# Residue swaps in a minibinder against the sigma factor SigV

The target is RNA polymerase sigma factor SigV from an unclassified Candidatus Arthromitus; the chain used may be a single domain of it.

Target sequence: MRNKDSEMVLEYTNKRYIEDYIINNQKYLYRIAFSYVKNKDDALEIVQNTIYKALSFSKKIRDLNSIKPWITKILINSCFDFLNKRCKGIFNDELVDSVEDNNDSILDKIVLKYALDNLPLKLRTIVILRFFEDFKIKDISNILDMKENTVKTNLYKALKILKINLEEEGISV

Starting minibinder, the first template: PSEQFKKNVKKVFKKGTDLSDKEVEKITDFFIDEVMKVKKKGLVTFSDVDKIQEKTQKKFGVSFSKRTKSDLEFLVLLYVN

Structure prediction before any mutation:
């Protein structure tokens, strides 16, 4: 009985923090989803599903200071589930997003975007999370269920491939 | 190091600090020199980049944002490895 009352209070408190995070960070969630599905309506659906799951699993968050990596894991899994379904015939029909992305990258944005899109999905995710969304290696390890050393090894591999892809597109690296 | 690498590093410091153009040139040269010292020993690691960034911050009396640190790490690991 006592444990059930404590769990109800914890769940309510967690939901409140999660709701506050979502209200203030919807653009972040959308940006990430869009980078995978390249379609506005699909990205919005993924964000809505992520919100639903985060609120439904609010008791599972262990550290409220880690809401961002926790929700990001739910979002990434939803993106991967979406991409694994075969119902999408032609991808990236929305080739040009007129909304400025959060990319403050030094490289040519169009060529970098193309080179990133040609990375295998998991390697692309690691690069985006580390270098564009500023996650620590420890957080990426948890988000992708990889050991930290495996994250580092895959990141070196991804950068090597990215370098080759950029050079093929005429960027000197 | 390539001229493009130097240009990109300089651009990161121009955007990420309040330093004058003259000081941006100096911090860029120092940072690249430190990267190349480590590169001579082999692969430049994440830990190496962290140490170079801390040394650079201390020498020039600046503090890098997370964005600046991520941009520098990306450039170093992409261009010199």
């Amino acid at each position: 009985m006592r444990n059930k009352d404590s769990e109800m209070v914890l769940e309510y408190t967690n939901k409140r923090y999660i709701e506050d995070y979502i209200i203030n960070n919807q653009k972040y969630l959308y940006r990430i989803a869009f980078s995978y599905v390249k379609n506005k309506d699909d990205a919005l659906e993924i964000v809505q599903n992520t919100i639903y799951k985060a609120l439904s699993f609010s008791k599972k968050i262990r550290d409220l200071n880690s809401i961002k990596p926790w929700i990001t894991k739910i979002l990434i899994n939803s993106c991967f589930d979406f991409l694994n379904k075969r119902c999408k015939g032609i991808f990236n029909d929305e080739l040009v997003d007129s909304v400025e992305d959060n990319n403050d990258s030094i490289l040519d944005k169009i060529v970098l975007k193309y080179a990133l899109d040609n990375l295998p999905l998991k390697l692309r995710t690691i690069v985006i999370l580390r270098f564009f969304e500023d996650f620590k290696i420890k957080d990426i390890s948890n988000i992708l269920d990889m050991k930290e050393n495996t994250v580092k090894t895959n990141l070196y591999k991804a950068l090597k491939i990215l370098k080759i892809n950029l050079e093929e597109e005429g960027i000197s690296v | 190091p390539s001229e493009q690498f130097k240009k990109n590093v300089k651009k990161v410091f121009k955007k990420g600090t309040d330093l004058s153009d003259k000081e941006v040139e100096k911090i860029t040269d120092f940072f690249i020199d430190e990267v190349m010292k480590v590169k001579k020993k082999g692969l430049v690691t994440f830990s190496d980049v962290d140490k170079i960034q801390e040394k650079t911050q201390k020498k020039f009396g600046v503090s890098f944002s997370k964005r600046t640190k991520s941009d520098l790490e990306f450039l170093v690991l992409l261009y010199v490895n």

All structures and effects described here are computed by a structural model; they are plausible, but none has been checked by experiment.

Step 1. The first swap is L77E, in helix 4, the binder's last helix. In the template, L77 packs against L159, a leucine in a target helix. The modelled interface deteriorates badly, and the template stays as it is. With E77 the model finds no placement of the binder it can trust, so there are no new contacts to read. A likely reason is that a charged side chain is a poor partner for a greasy leucine.

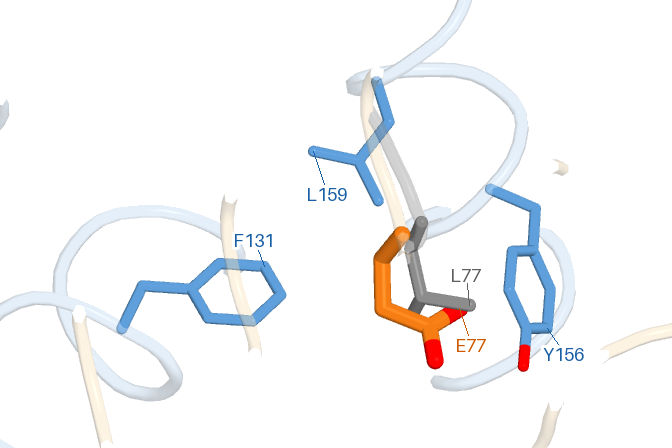
L77E in close-up, with the old side chain in gray, the new one in orange and target residues F131, Y156 and L159 in blue. The close-ups each come from a single predicted structure, whose polar contacts are dashed; some don't hold up in repeat predictions, and the text doesn't count them.

Step 2. Next comes Q4R, in helix 1 of the binder. Q4 only grazes S172, in a loop near the end of the target chain. The predicted effect is close to neutral, and the swap is not carried forward. R4 does find partners: it packs against the target's I171, and its side chain hydrogen-bonds to the backbone of S172. Elsewhere, however, the binder's V12 loses its packing on I106 and K15 its salt bridge with D104, which may offset the gain.

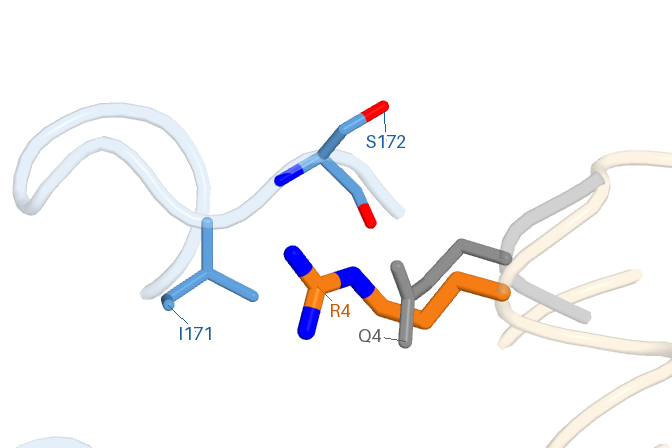
Q4R in close-up, beside target residues I171 and S172.

Step 3. L78A returns to helix 4. L78 touches four target residues, L159, L162, K163 and L166, so it sits in a largely greasy patch. The variant is inferior by the score, and by a wide margin; the template is kept. No dependable arrangement of the two chains emerges with A78. Alanine is much smaller than leucine, and probably leaves too little surface to cover that patch.

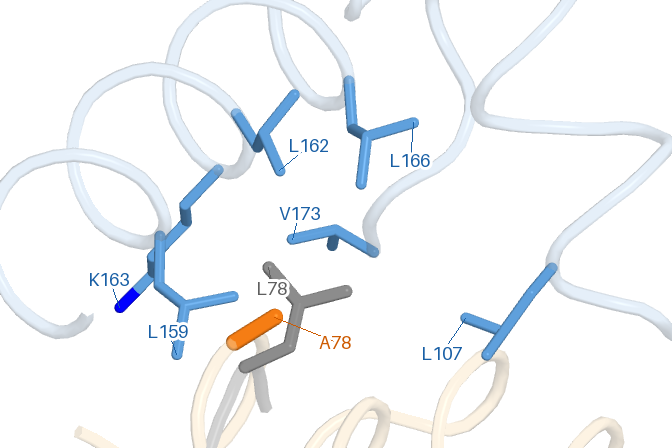
L78A in close-up, with target residues L107, L159, L162, K163, L166 and V173.

Step 4. The swap is F74V, one helical turn before L78. F74 packs against the target's L107, F131, L159 and L162. Valine here is predicted to be very harmful, and F74 stays in the template. The model gives no reliable pose for the variant. Valine is greasy too, so the problem is more likely its smaller size and the loss of the aromatic ring.

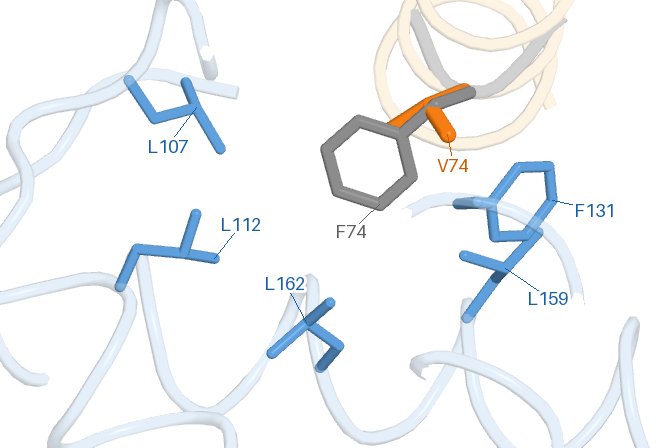
F74V laid onto the earlier design's pose, with target residues L107, L112, F131, L159 and L162.

Step 5. F46H lies in helix 3 of the binder. F46 packs on the target's K152, L155 and Y156, and its backbone hydrogen-bonds to Y156. The histidine variant is predicted to bind worse, so the template does not change. H46 keeps the backbone hydrogen bond and the contact with K152, but no longer packs on L155 or Y156. Histidine is more polar than phenylalanine, which probably suits it less to those two neighbors.

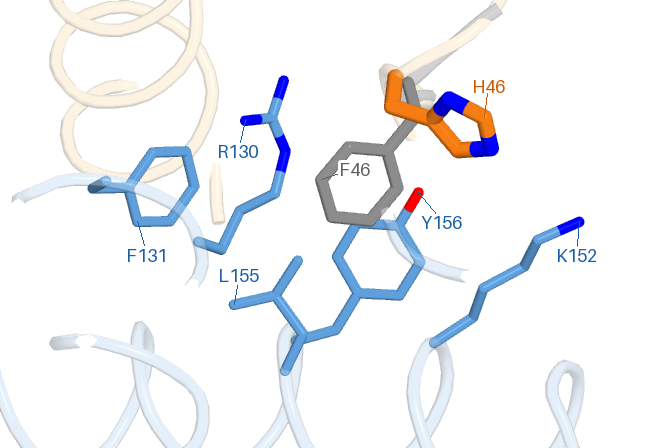
F46H in close-up, with target residues R130, F131, K152, L155 and Y156.

Step 6. D71Q is again in helix 4. D71 makes no lasting contact with the target in the template. The modelled interface improves, and D71Q is carried forward into a new template. Q71 now packs on I106, in a target loop, although the binder's F74 gives up its contact with L107. Glutamine has no charge, which probably makes it easier to place beside an isoleucine than aspartate.

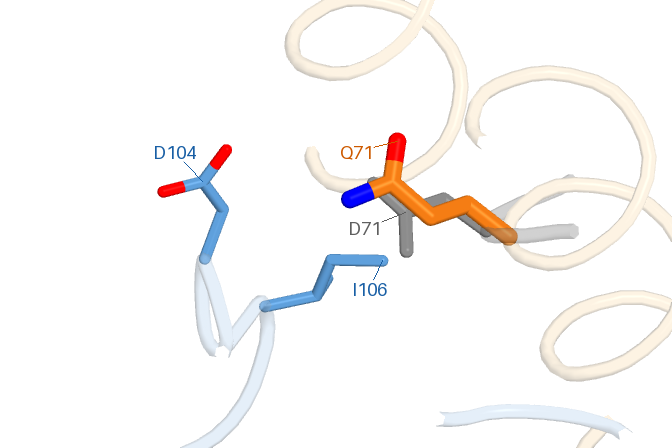
D71Q in close-up, with target residues D104 and I106.

Step 7. R67E reverses a charge near the start of helix 4. R67 forms a salt bridge with the target's D134, packs on it, and hydrogen-bonds through its side chain to the backbone of F131. The predicted effect is strongly negative, and R67 is retained. E67 has only a marginal contact with D134. Two negative charges repel each other, which is the likely cause.

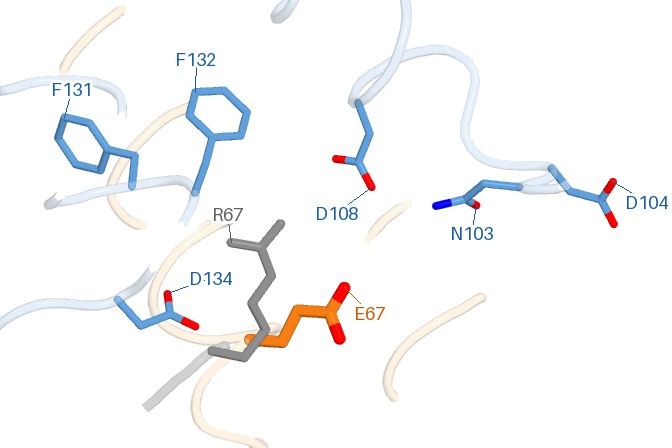
R67E in close-up, with target residues N103, D104, D108, F131, F132 and D134.

Step 8. F46P revisits helix 3, where F46 still packs on K152, L155 and Y156 of the target and makes its backbone hydrogen bond to Y156. Proline is inferior by the score, and the template stands. P46 touches only Y156, and the hydrogen bond is gone. New contacts appear elsewhere, from the binder's S70 to R130 and from F74 to F132, but they do not seem to make up for what position 46 loses.

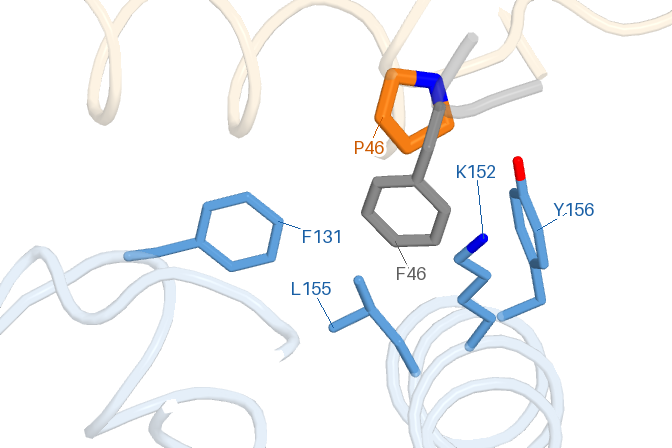
F46P in close-up, with target residues F131, K152, L155 and Y156.

Step 9. F74I tries another greasy side chain at position 74. In the current template F74 packs on the target's F131, L159 and L162. The variant is predicted to bind far worse, and is dropped. Once more the model cannot settle on a convincing pose. Isoleucine is larger than valine but still has no ring, so greasiness alone does not appear to be enough here.

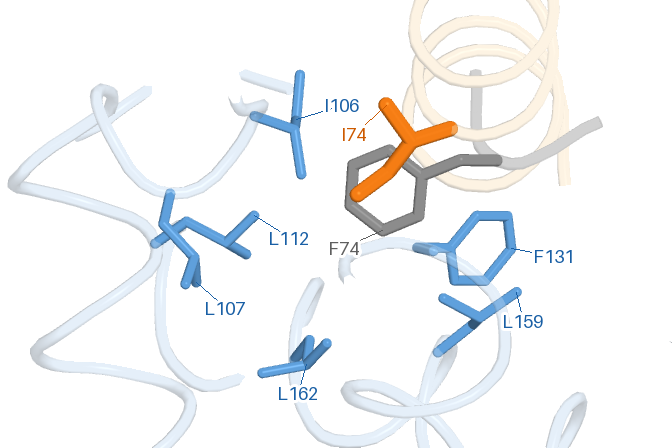
F74I in close-up, with target residues I106, L107, L112, F131, L159 and L162.

Step 10. Two swaps arrive together, F74P/L78I. F74 has the contacts just described, while L78 packs on the target's L159, K163, L166 and V173. The pair is predicted to be severely harmful, and neither swap is kept. Neither new side chain can be placed with confidence. Proline tends to disrupt a helix, which may contribute, but this step cannot divide the damage between the two positions.

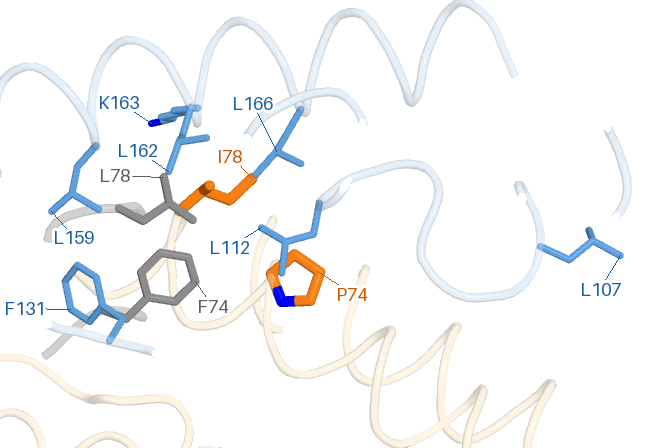
F74P/L78I in close-up, with target residues L107, L112, F131, L159, L162, K163 and L166.

Step 11. L77E is tried again, now in the template that carries Q71. L77 still packs on the target's L159. The modelled interface again deteriorates sharply, and the template is unchanged. This time a pose can be read, and E77 still lies against L159. Contact alone is evidently not enough: a charge resting on a greasy leucine is probably unfavorable.

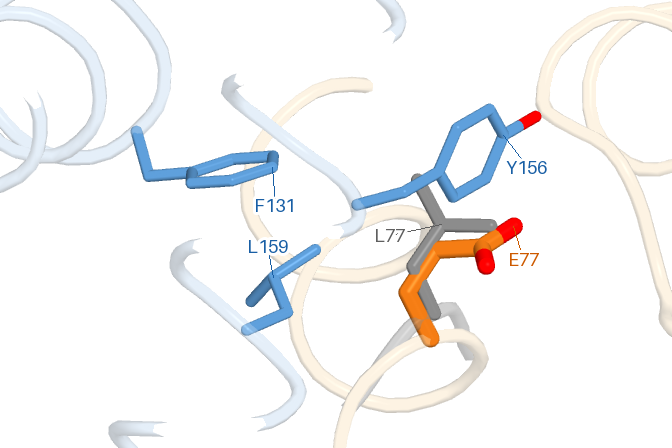
L77E in close-up in the later template, with target residues F131, Y156 and L159.

Step 12. F46I/E73D pairs a swap in helix 3 with one in helix 4. F46 packs on the target's K152, L155 and Y156, with its backbone hydrogen bond to Y156; E73 packs on F131 and forms a salt bridge with R130. The double variant is predicted to bind better, and both swaps enter the template. I46 keeps L155, Y156 and the hydrogen bond, and exchanges K152 for I137. D73 retains both of E73's contacts. Greasy packing between I46 and I137 may help, but the two swaps were not tested apart.

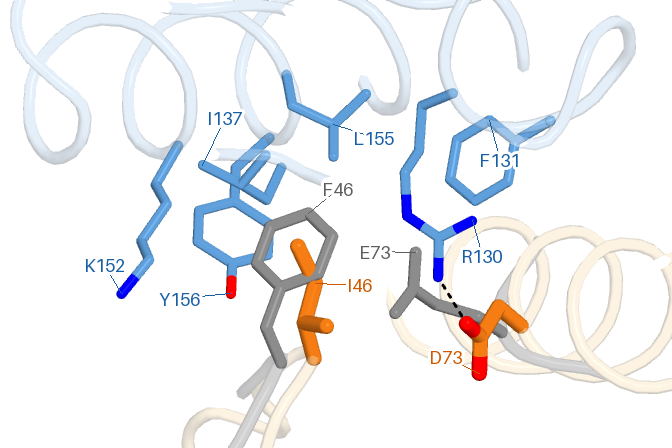
F46I/E73D in close-up, with target residues R130, F131, I137, K152, L155 and Y156.

Step 13. F74V is repeated in the new template, where F74 packs on five target residues: L107, F131, F132, L159 and L162. The effect is again predicted to be strongly harmful, and F74 remains. No pose is trustworthy. The changes made since the first attempt do not rescue valine, which is still small and without a ring.

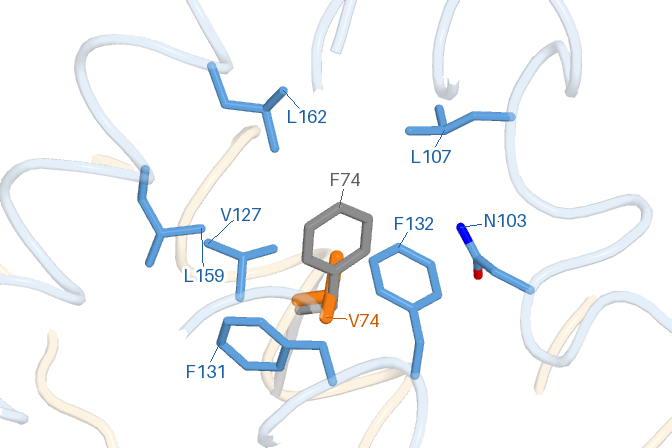
F74V laid onto the earlier design's pose, with target residues N103, L107, V127, F131, F132, L159 and L162.

Step 14. F74M puts a long, flexible, greasy side chain in place of the same phenylalanine and its five contacts. Methionine is predicted to bind worse, though the drop is smaller than with valine or isoleucine; the template is kept. M74 holds on to F131 and F132 and reaches the target's L112, but loses L107, L159 and L162. Its length may preserve part of the packing, without replacing the ring.

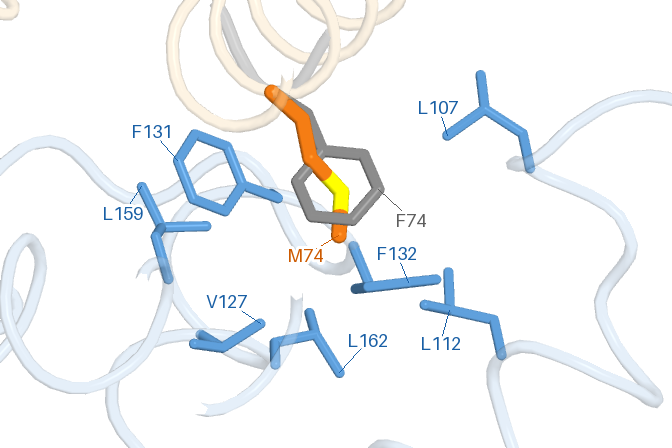
F74M in close-up, with target residues L107, L112, V127, F131, F132, L159 and L162.

Step 15. R67A/F74E changes two helix 4 positions at once. R67 forms its salt bridge with the target's D134 and hydrogen-bonds to the backbone of N102 and F131; F74 has its five greasy contacts. The pair is far inferior by the score and is set aside. Neither residue can be placed reliably. One swap removes a positive charge and the other puts a negative one among greasy residues, so both may contribute, in unknown shares.

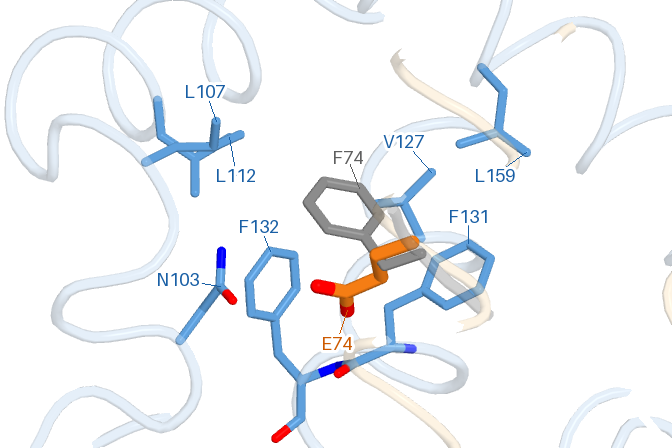
F74E, from the pair R67A/F74E, laid onto the earlier design's pose, with target residues N103, L107, L112, V127, F131, F132 and L159.

Step 16. R67N/Q71V also pairs two helix 4 swaps. R67 has the contacts given in the previous step, and Q71 packs on the target's I106. The predicted effect is strongly negative, and the template stays. N67 keeps a hydrogen bond to D134 but no salt bridge, since asparagine carries no charge. V71 hardly meets I106, and the binder's I46 loses I137 and L155. Which swap does more harm is not resolved.

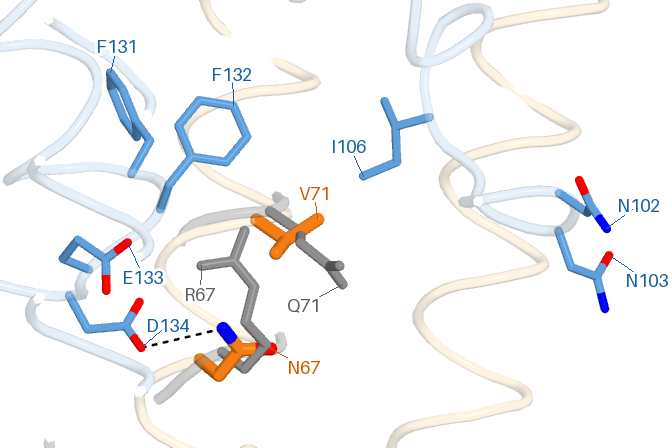
R67N/Q71V in close-up, with target residues N102, N103, I106, F131, F132, E133 and D134.

Step 17. F74Y keeps an aromatic ring at position 74 and adds a hydroxyl group. F74 still packs on the target's L107, F131, F132, L159 and L162. Even this close relative is predicted to be much worse, and it is not adopted. The model offers no firm pose. The added polar group is probably unwelcome among so many greasy side chains.

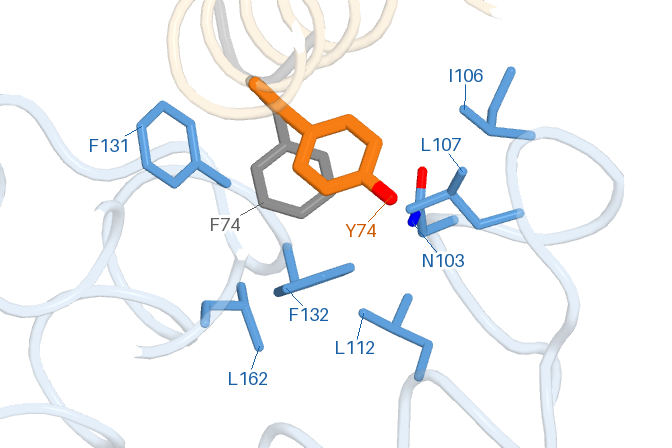
F74Y laid onto the earlier design's pose, with target residues N103, I106, L107, L112, F131, F132 and L162.

Step 18. L43M sits in a loop of the binder. L43 packed on the target's Y156 in the starting design, but has no lasting contact in the current template. The modelled interface improves, and L43M is carried forward. M43 packs on Y156, while Q71 loses its contact with I106. Methionine's longer, flexible side chain may reach the tyrosine more easily.

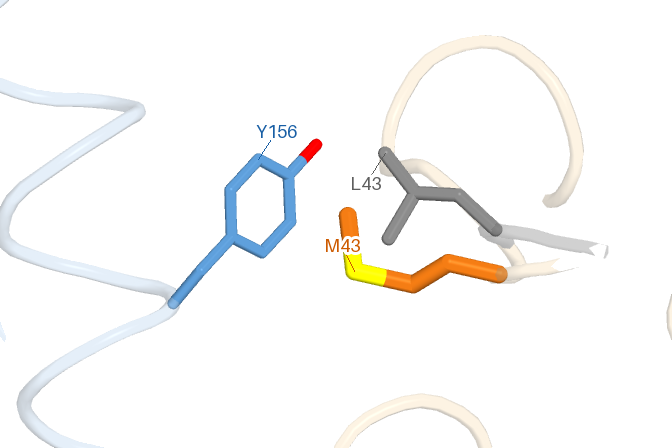
L43M in close-up, beside target residue Y156.

The best design overall is this last one, which carries D71Q, F46I, E73D and L43M and is predicted to be far superior to the starting design.

Final sequence: PSEQFKKNVKKVFKKGTDLSDKEVEKITDFFIDEVMKVKKKGMVTISDVDKIQEKTQKKFGVSFSKRTKSQLDFLVLLYVN

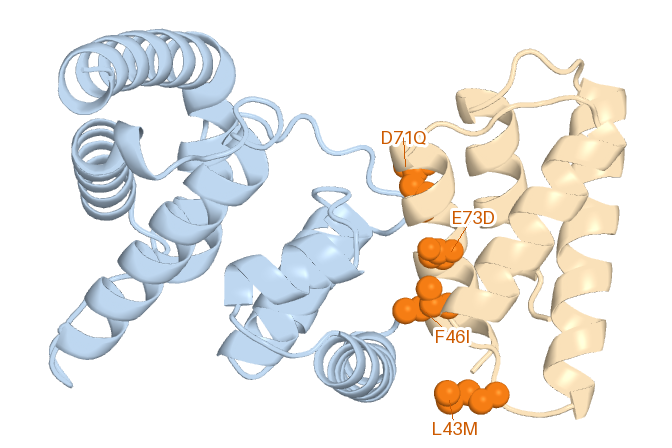
The whole final complex, with the target in pale blue, the binder in pale orange and the side chains that differ from the start as orange spheres.

What this target wants from a binder, as far as the predictions go, is a greasy face on helix 4 with charged and polar contacts beside it. Position 74 matters most clearly. It meets the target's L107, F131, F132, L159 and L162, and the predictions favor phenylalanine: valine, isoleucine, methionine and tyrosine each lose when tested alone, and proline and glutamate lose in pairs. Position 77 favors a greasy leucine against L159, and glutamate fails there twice. Position 78 favors a full-sized leucine near L162, K163, L166 and V173. Alanine is too little, while isoleucine was seen only beside a proline at 74.

At position 67, the predictions favor a positive charge facing the target's D134. Glutamate alone is strongly harmful, and alanine and asparagine fail in company. At position 73, an acid suits R130; aspartate is acceptable, but its own contribution is unknown. S70 hydrogen-bonds to R130 and D134 in the final model, though it was never varied.

Around the target's Y156, the predictions favor greasy side chains: methionine at 43 and, with doubt because it came with E73D, isoleucine at 46. Histidine and proline at 46 do worse than phenylalanine. At position 71, neutral glutamine is preferred to aspartate, but its contact with I106 is absent from the final model, so that contact cannot be the whole explanation. Position 4 seems tolerant. The main things to avoid are charge or added polarity against the leucines and phenylalanines, undersized side chains at 74 and 78, and a negative charge facing D134.